Changes to an antibody Fv against Dictyosteliales profilin

Profilin, the target (residues written without a prefix): MIERKDKFYKEFLENNLFYATIILNLNGASIAYNKSPQMGEADQIIKGFKNIKKWNTIQLMGEQYNIYIRENNRVYGQNEKHGCIVVKTKKAYIIGVYIKKLELLPRVSYMEKFCKTYEEEDIIKADEKEKFVF

Starting Fv (heavy chain H: and light chain L:, each numbered sequentially): VH: QVQLVQSGAEVKKPGASVKVSCKASGYTSPLAVIHWVRQAPGQGLEWMGETLLYYGPVTYNEKFKGKATMTRDTSTSTAYMELSSLRSEDTAVYYCTIRDLRRGGLRYWGQGTLVTVSS VL: DIVMTQTPLSLSVTPGQPASISCRSSQSLLVSDGDSFLEWYLQKPGQSPKLLIYKASNRASGVPDRFSGSGSGTDFTLKISRVEAEDVGVYYCFQVLQSPLTFGQGTKLEIK

Predicted complex (target, then binder):
Amino acid sequence: MIERKDKFYKEFLENNLFYATIILNLNGASIAYNKSPQMGEADQIIKGFKNIKKWNTIQLMGEQYNIYIRENNRVYGQNEKHGCIVVKTKKAYIIGVYIKKLELLPRVSYMEKFCKTYEEEDIIKADEKEKFVF
Amino acid sequence: QVQLVQSGAEVKKPGASVKVSCKASGYTSPLAVIHWVRQAPGQGLEWMGETLLYYGPVTYNEKFKGKATMTRDTSTSTAYMELSSLRSEDTAVYYCTIRDLRRGGLRYWGQGTLVTVSS
Amino acid sequence: DIVMTQTPLSLSVTPGQPASISCRSSQSLLVSDGDSFLEWYLQKPGQSPKLLIYKASNRASGVPDRFSGSGSGTDFTLKISRVEAEDVGVYYCFQVLQSPLTFGQGTKLEIK
Repeated sequence: MIERKDKFYKEFLENNLFYATIILNLNGASIAYNKSPQMGEADQIIKGFKNIKKWNTIQLMGEQYNIYIRENNRVYGQNEKHGCIVVKTKKAYIIGVYIKKLELLPRVSYMEKFCKTYEEEDIIKADEKEKFVF
Repeated sequence: QVQLVQSGAEVKKPGASVKVSCKASGYTSPLAVIHWVRQAPGQGLEWMGETLLYYGPVTYNEKFKGKATMTRDTSTSTAYMELSSLRSEDTAVYYCTIRDLRRGGLRYWGQGTLVTVSS
Repeated sequence: DIVMTQTPLSLSVTPGQPASISCRSSQSLLVSDGDSFLEWYLQKPGQSPKLLIYKASNRASGVPDRFSGSGSGTDFTLKISRVEAEDVGVYYCFQVLQSPLTFGQGTKLEIK
């Protein structure tokens, strides 16, 4: 018997669409990941979204990516080996890294669906409840 | 609304090249992807490759690497496909079609460009 | 490469009767969020292909509700509940999970 919250994180961390998956709260602390971010990478992401039009590169797990698409709450980056999708939700930063030669459509579709569900409460309500208790 | 208008039919000799254009109008999404699909006479559809209309890499079906070159002009929202070293088996209708990565499906199709290769 | 196999390759149907077209992929098209990246297209005689179904079961805007898609993973079906004369053409399934993107061979639908 798996709670909806546990299944939700497990699905994100164990999907076969992304090489790496990371969730950071809005203060930059790691909520969940299957590959560890490096020191300073969360701060860079927070700063980048504050001035998204001037944000040209992003570092993830020690690799640099050139940002080629910037939207209100998301950026798309690539390097020689990988691509990345980084979404700022109202509650967290959601990060997916994928192997570059793979099709972007299923990865964009997955991230849209995951981020929408993440904002729709079951996981975030639990996180907010635990946070407020302390 | 969104329209894809392709360049007109071409008749070429073996060994020549041809460049097909596909102008997208009424479409502004940075996540627009142009696909190229061919259809030889009496045959089915075959995917040739894709590129983001405004930025990003071209992804080729390996079968067409070296045969097809896909480019774009973002200032005019126009995609191009050049076919080199034409042979009679390259005779086909070539379609451009567009997908938005945040929506499903190839929703808008050009009218097709017939390329005929004959001696 | 993911191979897409359609059956039948040709179908002759009396108007008003149902039709069913099968599409099988050599690899699963299912992703962990429950979506299958399979599309259906109709190419009417002399026309460009037109989208009918995306993500296995979602009808595109303007597609009549007599068209329905079903299936998941490797086995997919397009059904037409009551065939009309305007439904004549070639139907293609198309996988969009993995490059190279691949079409089925096509199923030609004709009216008896």

All structures and effects here came from computational prediction, and none was confirmed by experiment.

Variant 1. Applied to the starting Fv, H:Arg99→Pro was predicted to be severely detrimental to binding. The arginine in CDR-H3 had rested against Leu105 on the target's helix, and with proline the complex could not be placed reliably. Proline restricts the backbone and lacks an amide hydrogen, so it may have distorted the loop. The starting design remained the baseline.

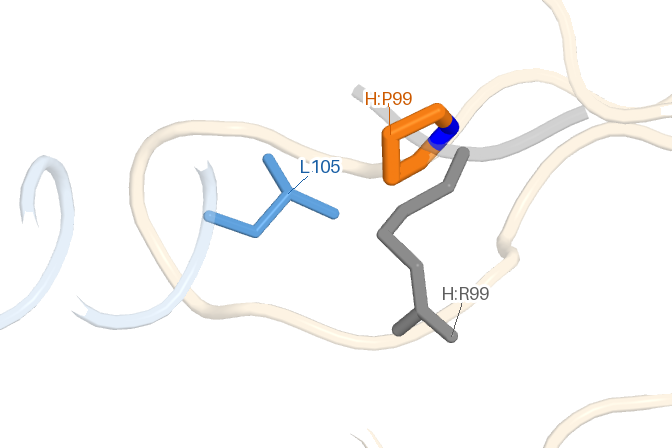
H:Arg99→Pro near Leu105, with the old side chain gray, the new one orange and the target blue. Dashes in these pictures mark polar contacts in a single prediction; the text counts only contacts that most of the models share.

Variant 2. H:Leu101→Ile with L:Glu97 in place of leucine (L:Leu97→Glu) improved predicted affinity. In CDR-H3, isoleucine kept Leu104 but traded Leu105 and Val108 for Tyr76. In CDR-L3, glutamate gave up packing on Pro106 for a salt bridge to Arg107 and a main-chain hydrogen bond with Glu103. The charge pairing was a plausible cause, though other contacts also shifted. Both changes entered the baseline.

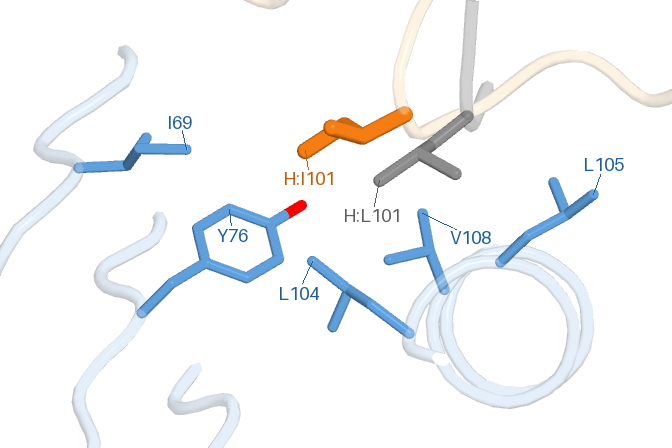
H:Leu101→Ile beside Tyr76, Leu104, Leu105 and Val108.

Variant 3. H:Leu52→Phe with H:Arg102→Lys gave a predicted improvement over the baseline. Phenylalanine in CDR-H2 met the same strand residues as leucine, Tyr68 and Ile69, perhaps covering them better with its ring. Lysine in CDR-H3 formed salt bridges to Glu71 and Glu112, while still lying near the like-charged Arg74. Either could have helped, and both were carried forward.

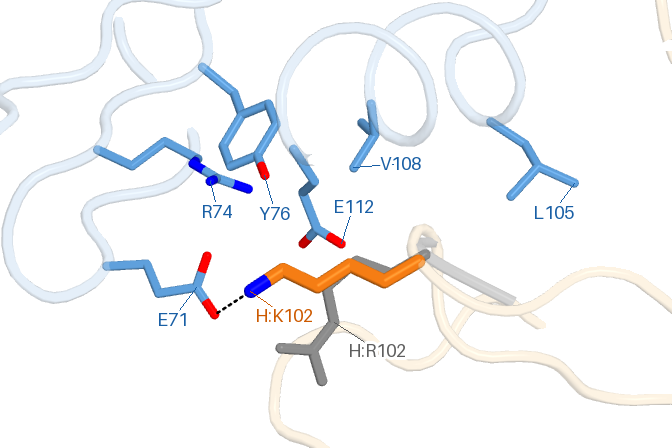
H:Arg102→Lys among Glu71, Arg74, Val108 and Glu112.

Variant 4. Modelling L:Asp35→Glu with L:Glu97→Lys suggested much poorer binding. The longer acid in CDR-L1 preserved the salt bridge to Lys113. L:Lys97 lost the links to Arg107 and Glu103 and scarcely reached the target. Facing an arginine with another positive charge was the likelier problem, and the baseline stood.

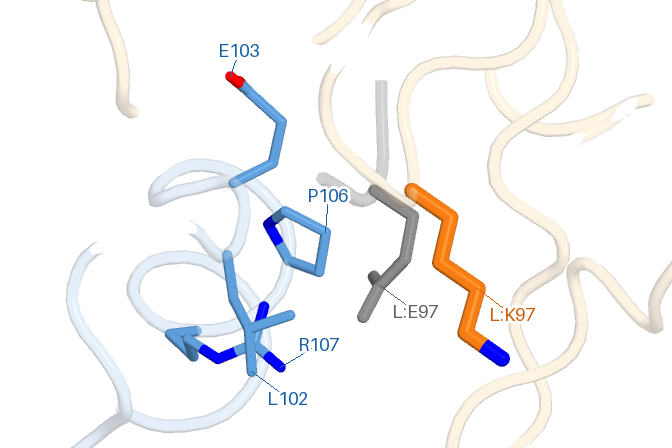
L:Glu97→Lys near Glu103, Pro106 and Arg107.

Variant 5. H:Lys102→Arg was predicted to be neutral for binding. Arginine kept the Glu71 salt bridge and the packing against Val108 and Glu112, but lost both the Glu112 salt bridge and the close approach to Arg74. Either basic residue seemed to serve, which pointed to H:Phe52 as the source of the gain in variant 3. Lysine stayed.

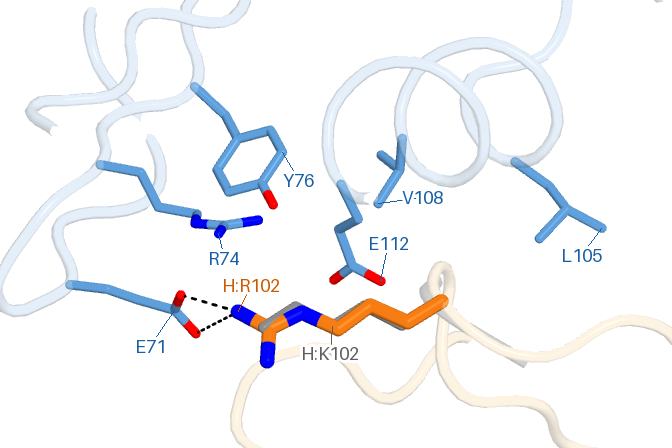
H:Lys102→Arg beside Glu71, Arg74 and Glu112.

Variant 6. L:Asp35→Glu with L:Ser99→Tyr left predicted affinity about where it was. Glutamate again paired with Lys113. Tyrosine in CDR-L3 retained the main-chain hydrogen bond to Lys101 and added packing along the loop from Lys101 to Glu103, without evident benefit. Neither was kept, but the apparent tolerance of L:Glu35 further implicated L:Lys97 in variant 4.

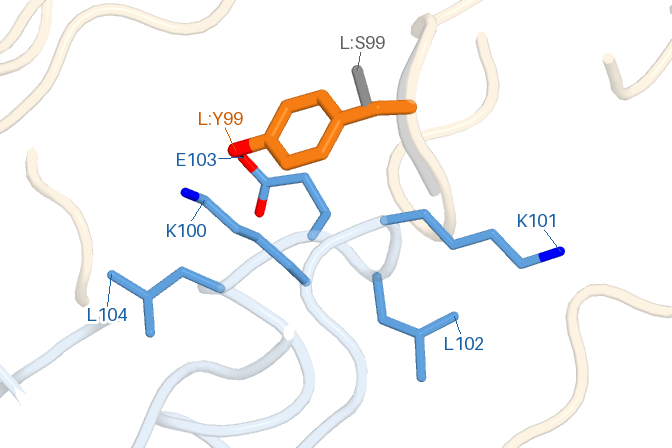
L:Ser99→Tyr along Lys101, Leu102 and Glu103.

Variant 7. H:Arg103→Gly with L:Glu97→Leu brought a steep predicted decline from the baseline, which was retained. H:Arg103 in CDR-H3 had only grazed Leu105, as did glycine. L:Leu97 kept the main-chain bond to Glu103 and lay against Pro106, but could not pair with Arg107. The lost salt bridge was the visible suspect, although glycine might also have loosened its loop.

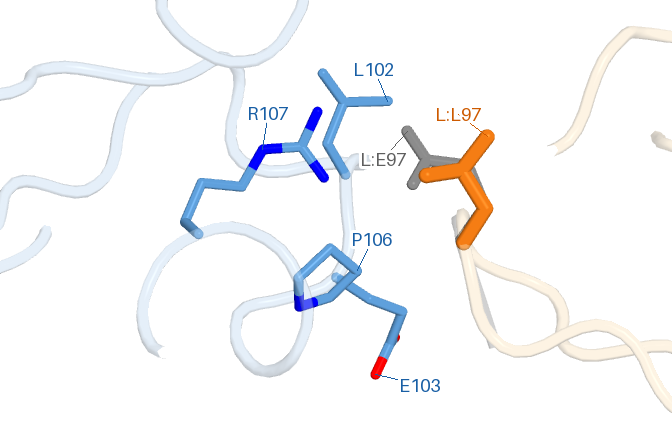
L:Glu97→Leu near Glu103, Pro106 and Arg107.

Variant 8. Modelling H:Ile101→Leu suggested essentially unchanged binding. Leucine left Tyr76 and returned to Leu105 and Val108, still touching Leu104, while H:Leu31 in CDR-H1 took up the Tyr76 contact. This hydrophobic patch appeared to accept either isomer, so the gain in variant 2 probably came from L:Glu97. Isoleucine stayed.

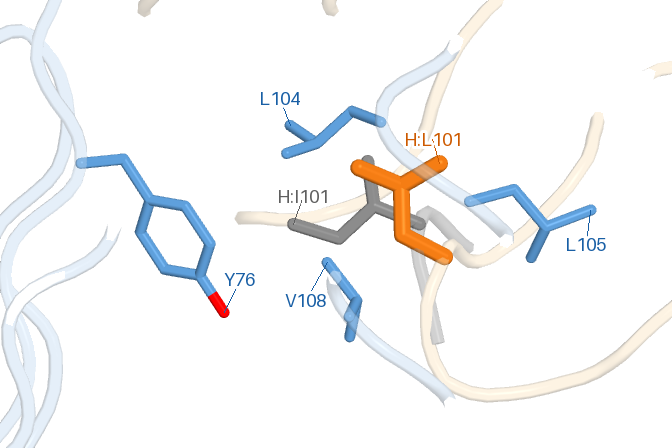
H:Ile101→Leu among Tyr76, Leu104, Leu105 and Val108.

Variant 9. L:Phe37→Trp was predicted to be beneficial for binding. Phenylalanine in CDR-L1 had packed against Leu105 and Pro106, and tryptophan held both while extending to Ser109. The larger ring probably covered more of this largely nonpolar face of the helix. It joined the baseline.

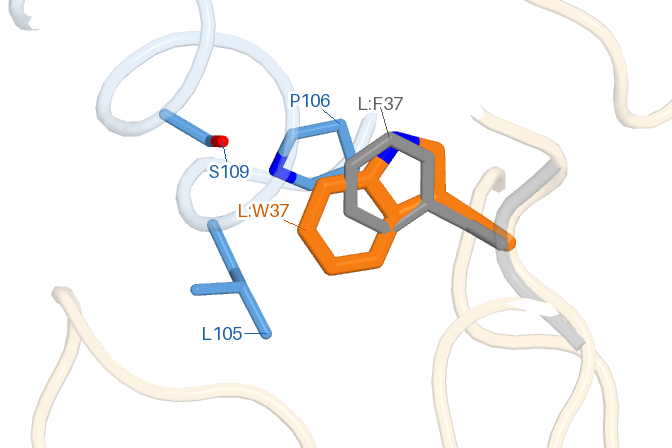
L:Phe37→Trp against Leu105, Pro106 and Ser109.

Variant 10. L:Glu97→Leu, now on its own, sharply weakened predicted affinity and was dropped. The main-chain bond to Glu103 survived, and packing on Pro106 replaced the Arg107 salt bridge. Nonpolar contact apparently could not make up for the charge pair, and this change alone could have accounted for variant 7.

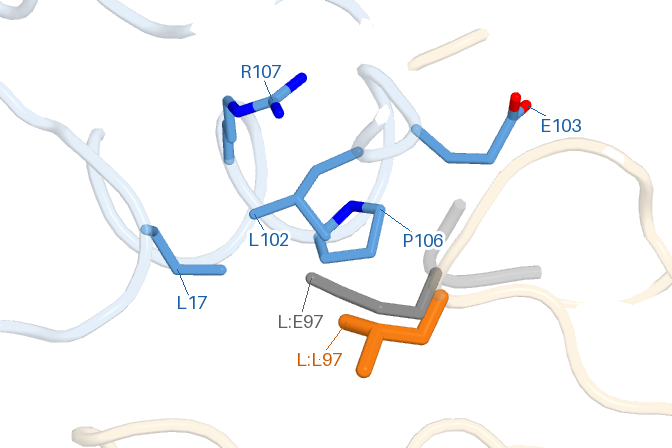
L:Glu97→Leu beside Glu103, Pro106 and Arg107.

Variant 11. H:Glu50→Ala with H:Arg99→Tyr fell far below the baseline in the prediction, and neither was adopted. Alanine removed a CDR-H2 acid that sat close to the like-charged Glu103, and tyrosine still touched Leu105. However, H:Ile101 lost Tyr76 and H:Lys102 lost its salt bridge to Glu71. CDR-H3 may have shifted, though the cause could not be assigned to one change.

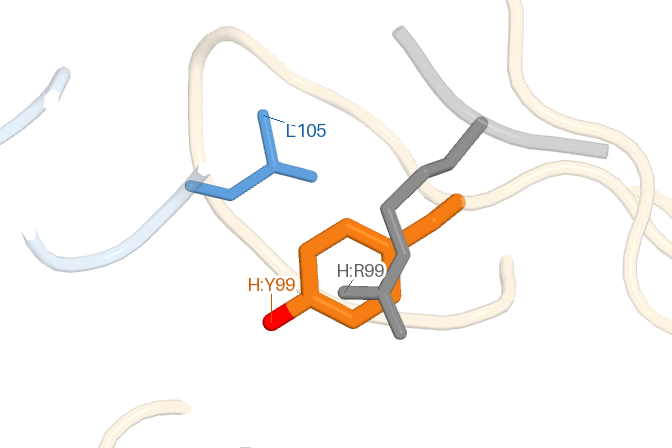
H:Arg99→Tyr next to Leu105.

Variant 12. Modelling L:Ser32→Ala with L:Glu97→Gln suggested poorer binding. Alanine in CDR-L1 kept the Asn15 contact and a backbone hydrogen bond to Asn16, but lacked the hydroxyl that had also bonded to Asn16. Glutamine held a backbone hydrogen bond to Arg107 in place of the salt bridge. Both polar losses could have contributed, and the baseline stood.

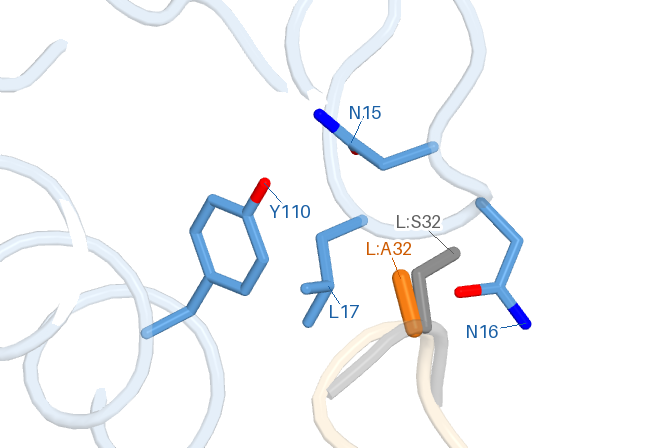
L:Ser32→Ala near Asn15, Asn16 and Leu17.

Variant 13. L:Val31→Leu with L:Val96→Ser was predicted to be neutral for binding. Leucine in CDR-L1 sat against Leu17 as valine had, and L:96 in CDR-L3 only brushed Glu103 and Pro106 with either side chain. Some heavy-chain packing rearranged with no net effect. Both positions seemed tolerant, and the valines stayed.

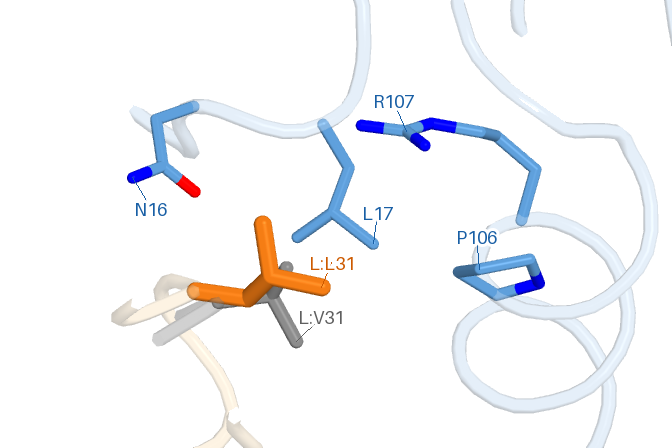
L:Val31→Leu beside Asn16 and Leu17.

Variant 14. H:Gly56→Ala with L:Leu101→Ala produced a predicted decline from the baseline. The CDR-H2 glycine had been in marginal contact with Tyr68, and alanine made no stable contact. Shortening L:Leu101 in CDR-L3 removed most of its packing against Glu103. That loss, or strain from replacing a loop glycine, might explain the result. Neither change was kept.

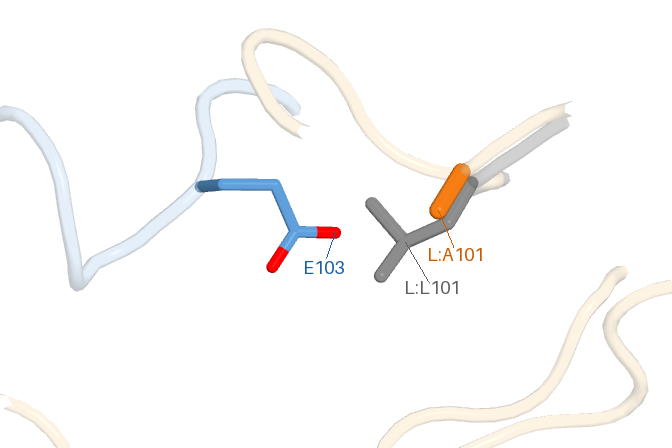
L:Leu101→Ala near Glu103.

Variant 15. Modelling H:Ile101→Ser with L:Glu97→Leu suggested much poorer binding, and the baseline was retained. Small, polar serine lost hold of Tyr76 and Leu104, and neighboring H:Lys102 lost its salt bridge to Glu71. L:Leu97 again forfeited the Arg107 salt bridge. Since that change was very costly alone, the serine's share remained uncertain.

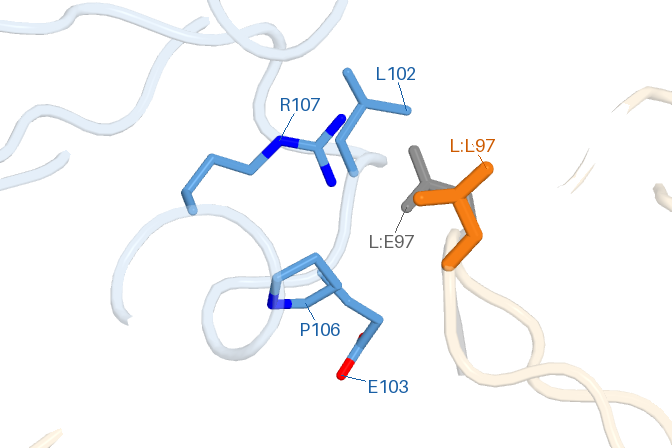
L:Glu97→Leu near Leu102, Glu103, Pro106 and Arg107.

Variant 16. L:Leu30→Asn with L:Ser32→Arg was predicted to be detrimental to binding. These CDR-L1 positions both lost their hydrogen bonds to Asn16: asparagine made no lasting contact, and arginine only skimmed Glu14, Asn15 and Asn16. The long side chain may not have fitted where serine had nestled, but its effect was not isolated. Neither change was kept.

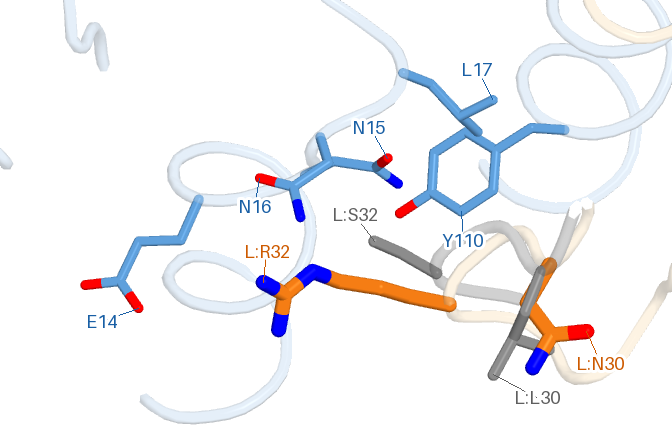
L:Ser32→Arg and L:Leu30→Asn beside Glu14, Asn15 and Asn16.

The best design was variant 9, carrying H:Leu52→Phe, H:Leu101→Ile, H:Arg102→Lys, L:Phe37→Trp and L:Leu97→Glu. It was predicted to bind far better than the start, with a confidently modelled interface.

Final Fv: VH: QVQLVQSGAEVKKPGASVKVSCKASGYTSPLAVIHWVRQAPGQGLEWMGETFLYYGPVTYNEKFKGKATMTRDTSTSTAYMELSSLRSEDTAVYYCTIRDIKRGGLRYWGQGTLVTVSS VL: DIVMTQTPLSLSVTPGQPASISCRSSQSLLVSDGDSWLEWYLQKPGQSPKLLIYKASNRASGVPDRFSGSGSGTDFTLKISRVEAEDVGVYYCFQVEQSPLTFGQGTKLEIK

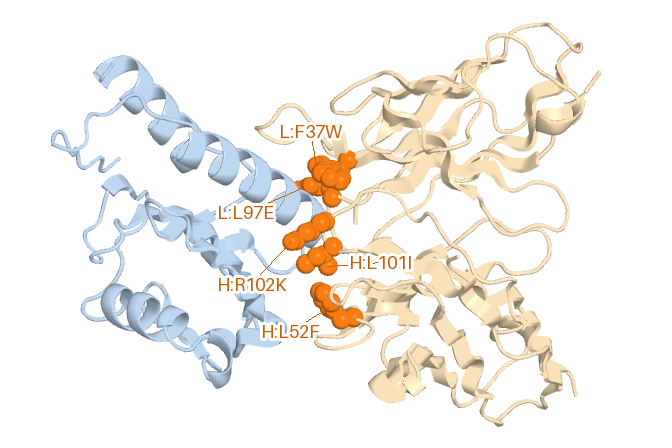
The final complex, with the target pale blue, the binder pale orange and side chains differing from the start as orange spheres.

Against this profilin, the predictions most clearly favored glutamate at L:97, facing Arg107. They also favored large aromatics on the nonpolar surfaces: tryptophan at L:37 over Leu105, Pro106 and Ser109, and probably phenylalanine at H:52 over Tyr68 and Ile69. Leucine or isoleucine suited H:101 beside Leu104, lysine or arginine suited H:102 near Glu71 and Glu112, and either acid appeared to serve at L:35 opposite Lys113.

The predictions disfavored leucine at L:97 and proline at H:99, and every variant that removed the L:97 acid fared worse. Evidence from paired changes, which was less certain, supported keeping the small hydroxyl of L:Ser32 at Asn16 and the packing of L:Leu101 on Glu103, and leaving L:Leu30, H:Glu50, H:Gly56 and H:Arg99 alone. Extra bulk at L:31 or L:99 brought no evident gain.